# Reshaping a nanobody interface on a Panagrolaimus C-type lectin domain

Target, a C-type lectin domain-containing protein from Panagrolaimus (possibly one domain of it): MKSTTTTVTKYPIYANCTHPFIYFEPTHSCYGNWNFTGPMDWTTGEAYCELYGAHLVSIHSYDKQRFLGAMVNIAHNGFWTGAFSNDGGKSWAWSDRTPWDYNPFYSGYPKLHASACGVVWTDGIADLGCNNKVQTICKKSL

Starting nanobody: QVQLVESGGGLVQAGGSLRLSCAASGSISGAKYIGWYRQAPGKQRELVAAIHGNGPPKYADSVKGRFTLSRDNAKNTVYLQMNSLKPEDTAVYYCNVVRGQRYWGQGTQVTVSS

Co-folded model of the target and the binder:
């Protein structure tokens, strides 16, 4: 059971995230976008995250979805997530190989039935063709 | 389509050196990502060293100071110089290139005996 407090923030020794990554306590992970690289296709974005020991983000809870939506609002753009489909949107997986155990999609999505990838917006992810160039957001677990 | 062929693996004693080569069938100068990954038995494939765009090489912490990634665009070849090898470096090493799609070589076995 995780202890909660309304007044005190504690920084465990393993919470050190290397700039430009930002620490997010509820998942004990570092999150970053790469303002030097600009938008990339999904495949390049995943490989770039791997360069930093990270993966494109995965979404396993409503709280994580809301956190990413807030980042979308701050940045005024969507981000590639690790979501991909090799069967036209019938089944989905995360590039970090974590289970697909939560439905992160906007209502009415996914819509594509070919190879597709997931981009996060304020209220969930939408499927998009994987060759589109979108900003990346990488997650590195601590 | 890009085809990748790794070579230079083999059996080496701890403390020894190997140089892996990855020959590409097409130009690598336009590749957005070039790297080496390794996979030990029963483990997930992990990044060893990579270059994104024209930036400097980056290395996994476990190999920093021991391994050097380089490329020769004229020869369409990527190299991994592996020095001070340890038994923990034993794995199949894979070349990886991203150019629209992600391409992998067949892998080359590196075995480091104690």
């Amino acid at each position: 059971m995780k202890s909660t407090t309304t007044t005190v923030t504690k920084y465990p020794i393993y919470a050190n995230c290397t700039h430009p990554f930002i620490y997010f306590e509820p998942t004990h992970s570092c999150y970053g976008n790469w303002n030097f690289t600009g938008p990339m296709d999904w495949t390049t974005g995943e490989a770039y995250c791997e360069l930093y020991g990270a993966h494109l983000v995965s979404i396993h809870s409503y709280d994580k979805q809301r956190f990413l939506g807030a980042m979308v609002n701050i940045a005024h753009n969507g981000f590639w997530t690790g979501a991909f489909s090799n069967d036209g949107g019938k089944s989905w997986a995360w590039s970090d190989r974590t289970p697909w155990d939560y439905n992160p999609f906007y209502s009415g999505y996914p819509k594509l039935h070919a190879s597709a990838c997931g981009v996060v917006w304020t209220d969930g992810i939408a499927d998009l063709g994987c060759n589109n160039k979108v900003q990346t957001i990488c997650k590195k677990s601590l | 389509q890009v085809q990748l062929v790794e070579s230079g693996g083999g059996l080496v004693q701890a403390g020894g050196s190997l140089r892996l080569s990855c020959a590409a069938s097409g130009s690598i100068s336009g590749a957005k990502y070039i790297g080496w990954y390794r996979q030990a038995p029963g483990k997930q494939r992990e990044l060893v060293a990579a270059i994104h765009g024209n930036g400097p090489p980056k290395y996994a912490d476990s190999v920093k100071g021991r391994f050097t990634l380089s490329r020769d665009n004229a020869k369409n070849t990527v190299y991994l110089q592996m020095n001070s090898l340890k038994p923990e470096d034993t794995a199949v090493y894979y070349c990886n290139v991203v150019r629209g799609q992600r391409y992998w070589g067949q892998g080359t076995q590196v075995t480091v005996s104690s």

The site centred on the target's helical residues T43, T44, A47, Y48, E50, L51 and Y52, with loops nearby. The nanobody met it with all three CDRs and two framework residues: Y37 hydrogen-bonded to target E50, and L47 packed against target L51. All structures and binding effects here were calculated, not measured.

Numbering is sequential along each chain, without an antibody scheme. Every substitution was in the nanobody, and each mutant was built from and compared with the current lead, initially the starting sequence.

## 1. Y33→H/R102→G

Y33 in CDR1 packed on target A47 and L51. R102 in CDR3 touched target T43 and A47 and formed a salt bridge with E50. Computed binding fell sharply, and no reliable pose emerged. Shrinking the ring while deleting the charged side chain probably removed too much support.

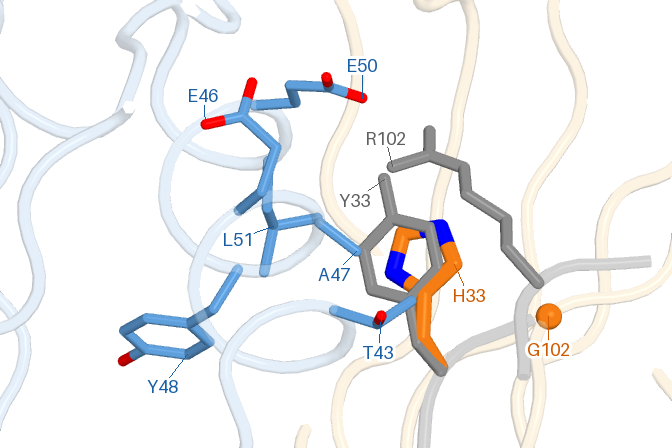
Y33→H/R102→G laid onto the earlier pose, with old side chains gray, new ones orange, and target residues including T43, A47, E50 and L51 blue. Dashes in these pictures mark polar contacts in a single prediction; the text follows the consensus of the predictions, so the two can differ.

## 2. Y33→F/V98→M

Y33 lay against target A47 and L51, and V98 in CDR3 against target T43 and T44. This mutant was a far poorer predicted binder, with no dependable placement. The lost hydroxyl may have mattered, or methionine may have been too long.

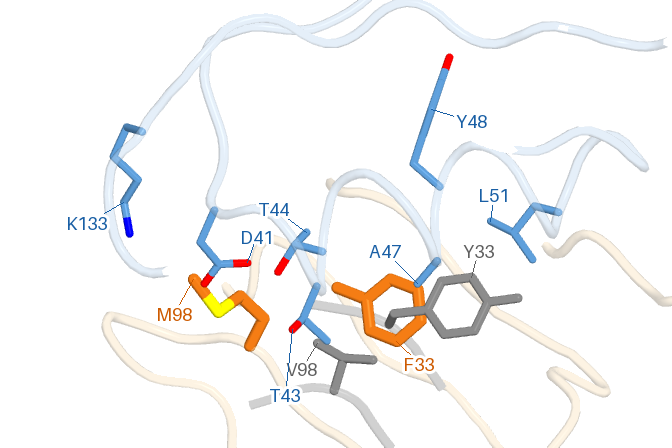
Y33→F/V98→M near target T43, T44, A47 and L51.

## 3. K32→N/Y33→A

These CDR1 neighbours covered target T44 (K32) and target A47 and L51 (Y33). Computed binding dropped steeply, leaving the pose uncertain. Alanine probably could not fill the ring's space, though the two effects were not separated.

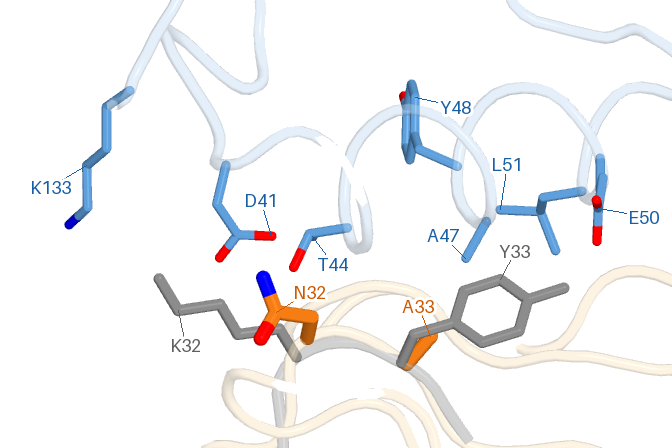
K32→N/Y33→A laid onto the earlier pose, near target T44, A47 and L51.

## 4. H52→F/K58→E

In CDR2, H52 packed on target T37 and Y48, and K58 on target L51 and Y52. Computed binding went up, and this mutant became the current lead.

The pose shifted. F52 spread across target T44, A47, Y48 and L51, while E58 hydrogen-bonded to target Y48 and Y52. Nanobody K32 left target T44 for a salt bridge with D41 and a hydrogen bond to N131; nanobody Y33 lost target L51, and V98 lost target T44. A nonpolar ring plausibly suited the helix face, and a carboxylate the tyrosine hydroxyls, but neither was tested alone.

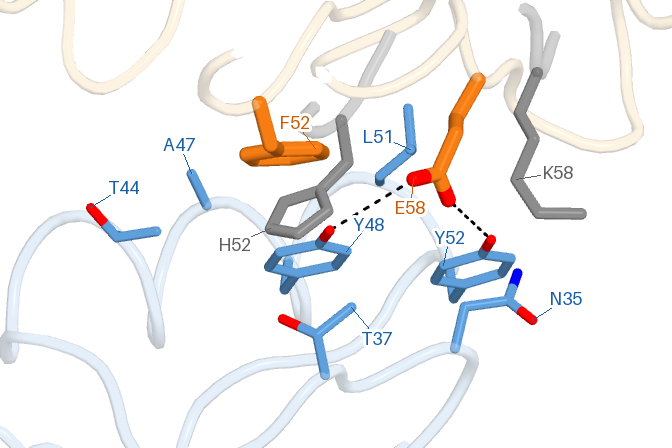
H52→F/K58→E near target T44, A47, Y48, L51 and Y52.

## 5. S29→A/V98→I

S29 in CDR1 made no lasting contact, and V98 now only grazed target T43. The result was a much poorer predicted binder without a trustworthy pose. Extra bulk at 98 may have been unwelcome, as with methionine.

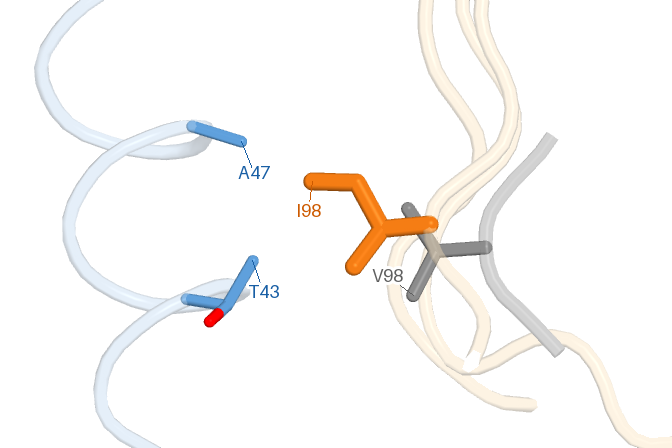
V98→I beside target T43 and A47.

## 6. E58→P/Y59→E

E58 hydrogen-bonded to target Y48 and Y52, while its CDR2 neighbour Y59 brushed target L51. Computed binding went far down, and the model found no convincing arrangement. Proline could not make those bonds and may also have distorted the backbone.

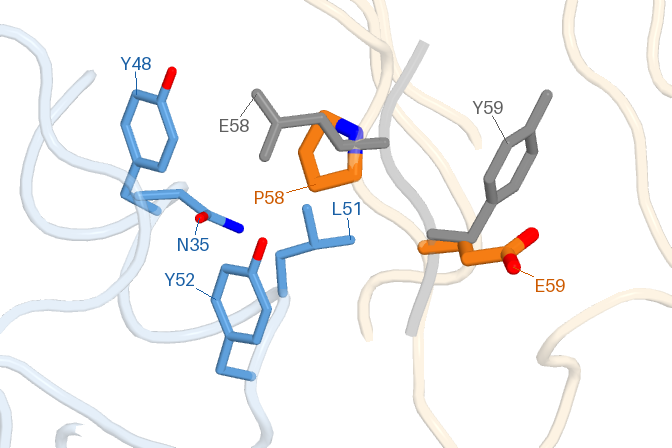
E58→P/Y59→E laid onto the earlier pose, near target Y48, L51 and Y52.

## 7. A50→L/Y59→L

Both CDR2 residues lightly touched target L51. The double leucine mutant was a far poorer predicted binder and could not be placed reliably. Such faint contacts explained little; crowding at 50 or loss of the ring at 59 may have unsettled CDR2.

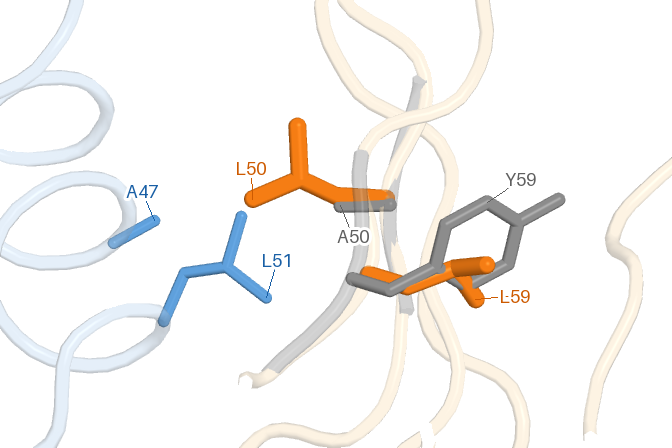
A50→L/Y59→L laid onto the earlier pose, near target A47 and L51.

## 8. Y33→R/R102→K

Y33 now packed on target T43, T44 and A47, and R102 just reached target T43. Computed binding fell heavily, with no credible pose. A flexible, charged arginine was probably a poor substitute for a ring over these small, uncharged residues.

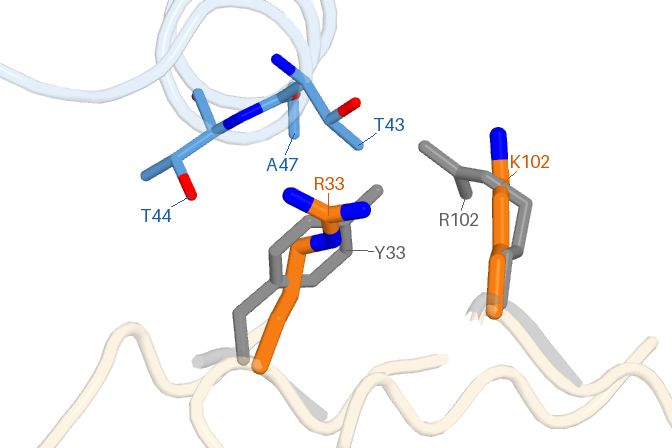
Y33→R/R102→K laid onto the earlier pose, near target T43, T44 and A47.

## 9. S29→A/K32→N

S29 had no steady partner, whereas K32 formed a salt bridge with target D41 and a hydrogen bond to N131. This pair gave a better predicted binder and was carried forward.

A29 stayed clear of the target, and N32 hydrogen-bonded to target D41, so a short amide apparently sufficed there. Nanobody Q44 gained contact with target R97, while Y33 lost target T43. Both substitutions had appeared in poorer mutants, which cast suspicion on their earlier partners, Y33→A and V98→I.

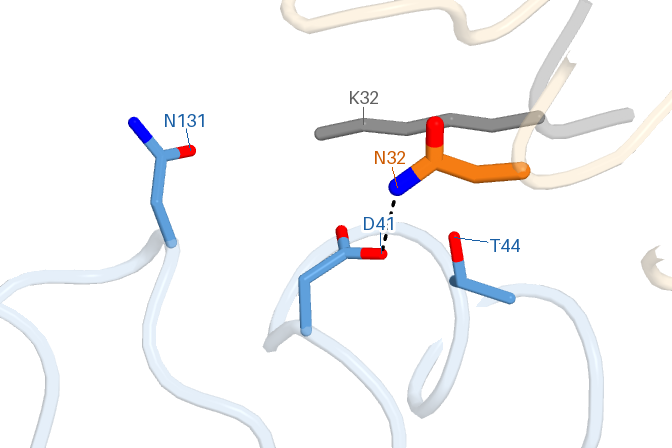
K32→N beside target D41, T44 and N131.

## 10. Y33→T/F52→L

Y33 covered target T44 and A47, and F52 spanned target T44, A47, Y48 and L51. Computed binding declined greatly. T33 retained only target T44, and L52 only target Y48, suggesting that smaller side chains could not cover the helix as the rings had.

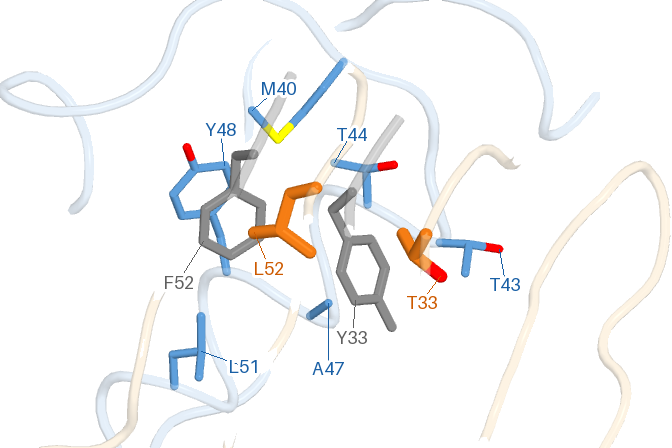
Y33→T/F52→L near target T44, A47, Y48 and L51.

## 11. I34→V/V98→S

I34 in CDR1 had no persistent target contact, and V98 packed on target T43. Computed binding rose, making this the current lead. V34 remained out of contact, and S98 skimmed target T43 and T44. A small polar residue may have fitted better beside the threonines, but the contacts did not explain the gain, and V34 may have contributed.

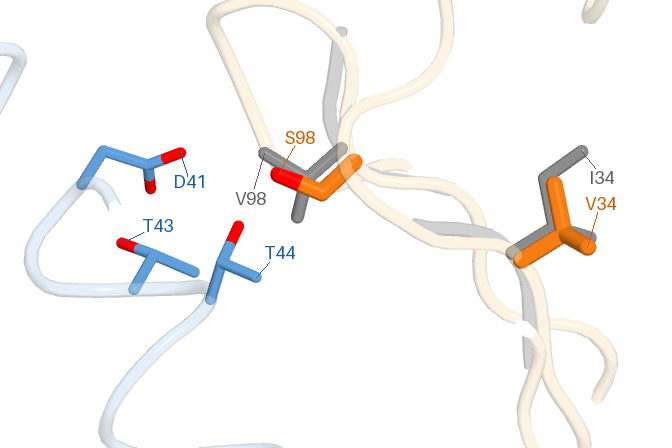
I34→V/V98→S near target D41, T43 and T44.

## 12. S98→I/R99→L

S98 grazed target T43 and T44, while R99 in CDR3 had no regular partner. The mutant was a far poorer predicted binder, its pose unresolved. This again suggested little room at 98, although leucine at 99 might also have altered the loop.

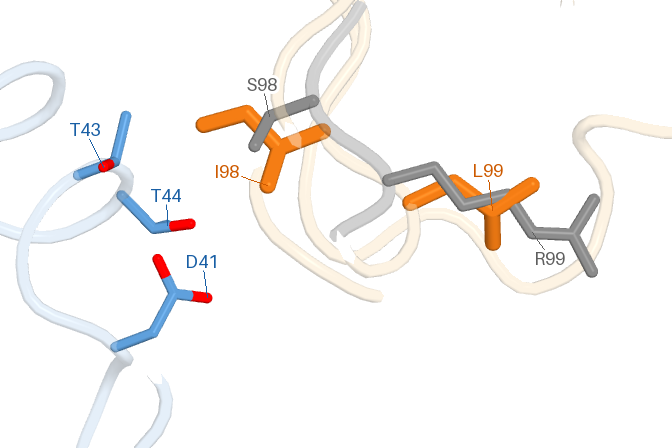
S98→I/R99→L near target D41, T43 and T44.

## 13. N32→R/F52→M

N32 hydrogen-bonded to target D41, and F52 packed on target M40, T44, A47, Y48 and L51. Computed binding plunged, and no firm pose remained. Arginine could in principle pair with aspartate, so losing the flat ring at 52 seemed the likelier cause.

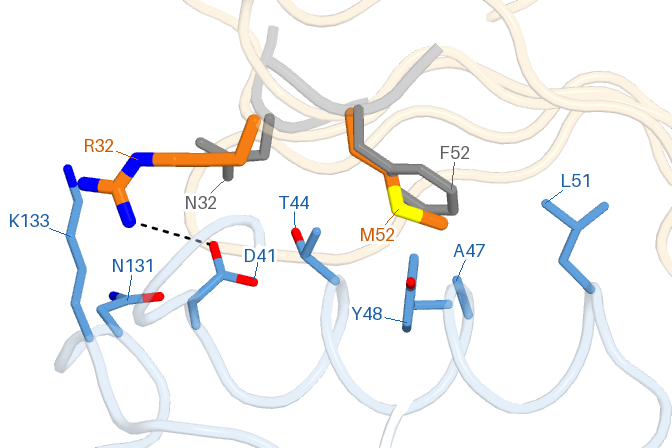
N32→R/F52→M near target D41, T44, A47, Y48 and L51.

## 14. Y59→D/R102→S

Y59 brushed target L51 and Y52, and R102 packed on target T43. A much poorer predicted binder resulted. D59 barely reached target L51, S102 barely reached target T43, and nanobody F52 lost target T44. These modest changes hardly explained the drop; the original residues may have steadied the binding surface.

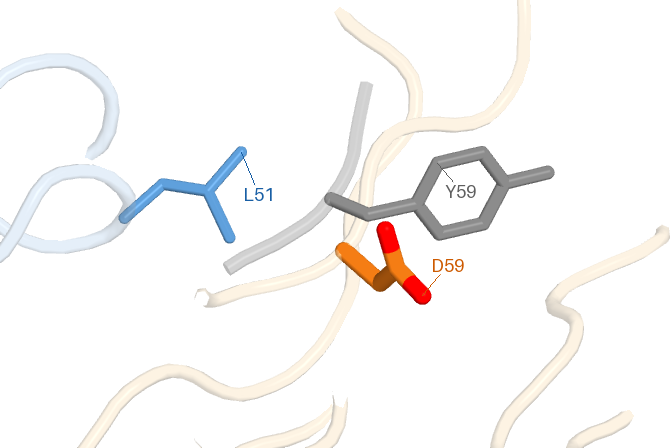
Y59→D beside target L51.

## 15. S98→G/R102→G

S98 lightly touched target T43 and T44, and R102 rested on target T43. Computed binding went down. Neither glycine held a contact, although nanobody N32 gained one with target T44. CDR3 had lost these footholds and probably become more flexible.

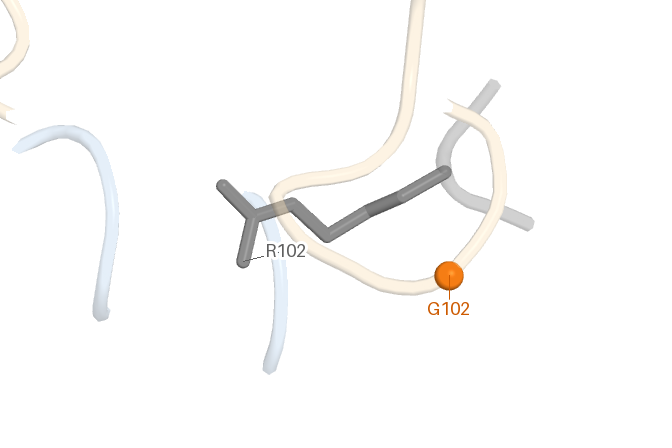
R102→G, with the old binder laid onto the new pose and no target residue close enough to draw.

## 16. N32→E/Y33→M

N32 hydrogen-bonded to target D41, and Y33 packed on target T43, T44 and A47. This was a poorer predicted binder. E32 formed a salt bridge with target K133 but sat near the like-charged D41. M33 kept only target A47, and nanobody Y37 lost its bond to target E50. Repulsion and reduced packing probably outweighed the new bridge.

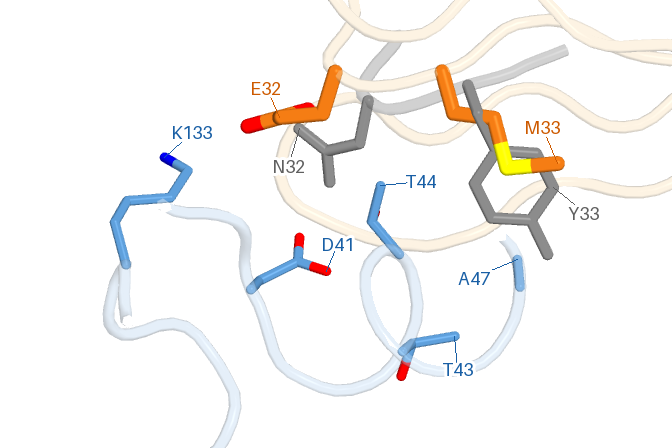
N32→E/Y33→M near target D41, T43, T44, A47 and K133.

## What the predictions favor

The best design was mutant 11, carrying S29→A/K32→N/I34→V/H52→F/K58→E/V98→S. It was a far better predicted binder than the start, with moderate confidence in its interface.

Final nanobody: QVQLVESGGGLVQAGGSLRLSCAASGSIAGANYVGWYRQAPGKQRELVAAIFGNGPPEYADSVKGRFTLSRDNAKNTVYLQMNSLKPEDTAVYYCNVSRGQRYWGQGTQVTVSS

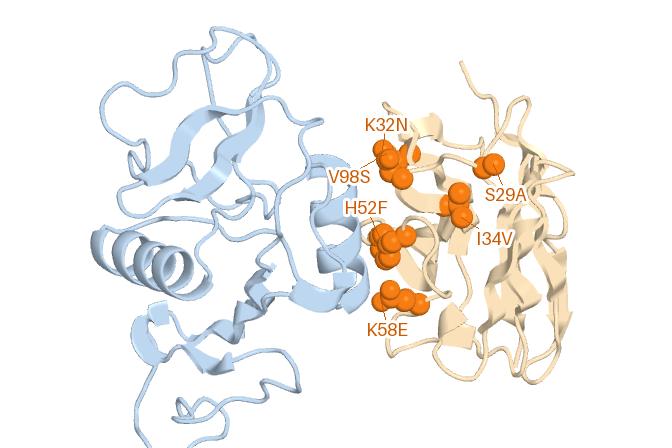
The final complex, with the target pale blue, the nanobody pale orange and changed side chains as orange spheres.

The predictions favored two aromatic rings over the target helix: nanobody Y33 on T43, T44 and A47, and nanobody F52 on M40, T44, A47, Y48 and L51. Framework L47 added nonpolar packing on target A47 and L51. Around this core they favored hydrogen-bonding side chains: N32 for target D41, Y37 for target E50, and E58 for target Y48 and Y52. In CDR3, the preferred pair was a small serine at 98 and R102 against target T43.

Because substitutions came in pairs, individual effects remained inferences. On that evidence, the predictions argued against replacing nanobody Y33, F52, Y59 or R102, enlarging 50 or 98, putting proline at 58, or placing a negative charge beside target D41.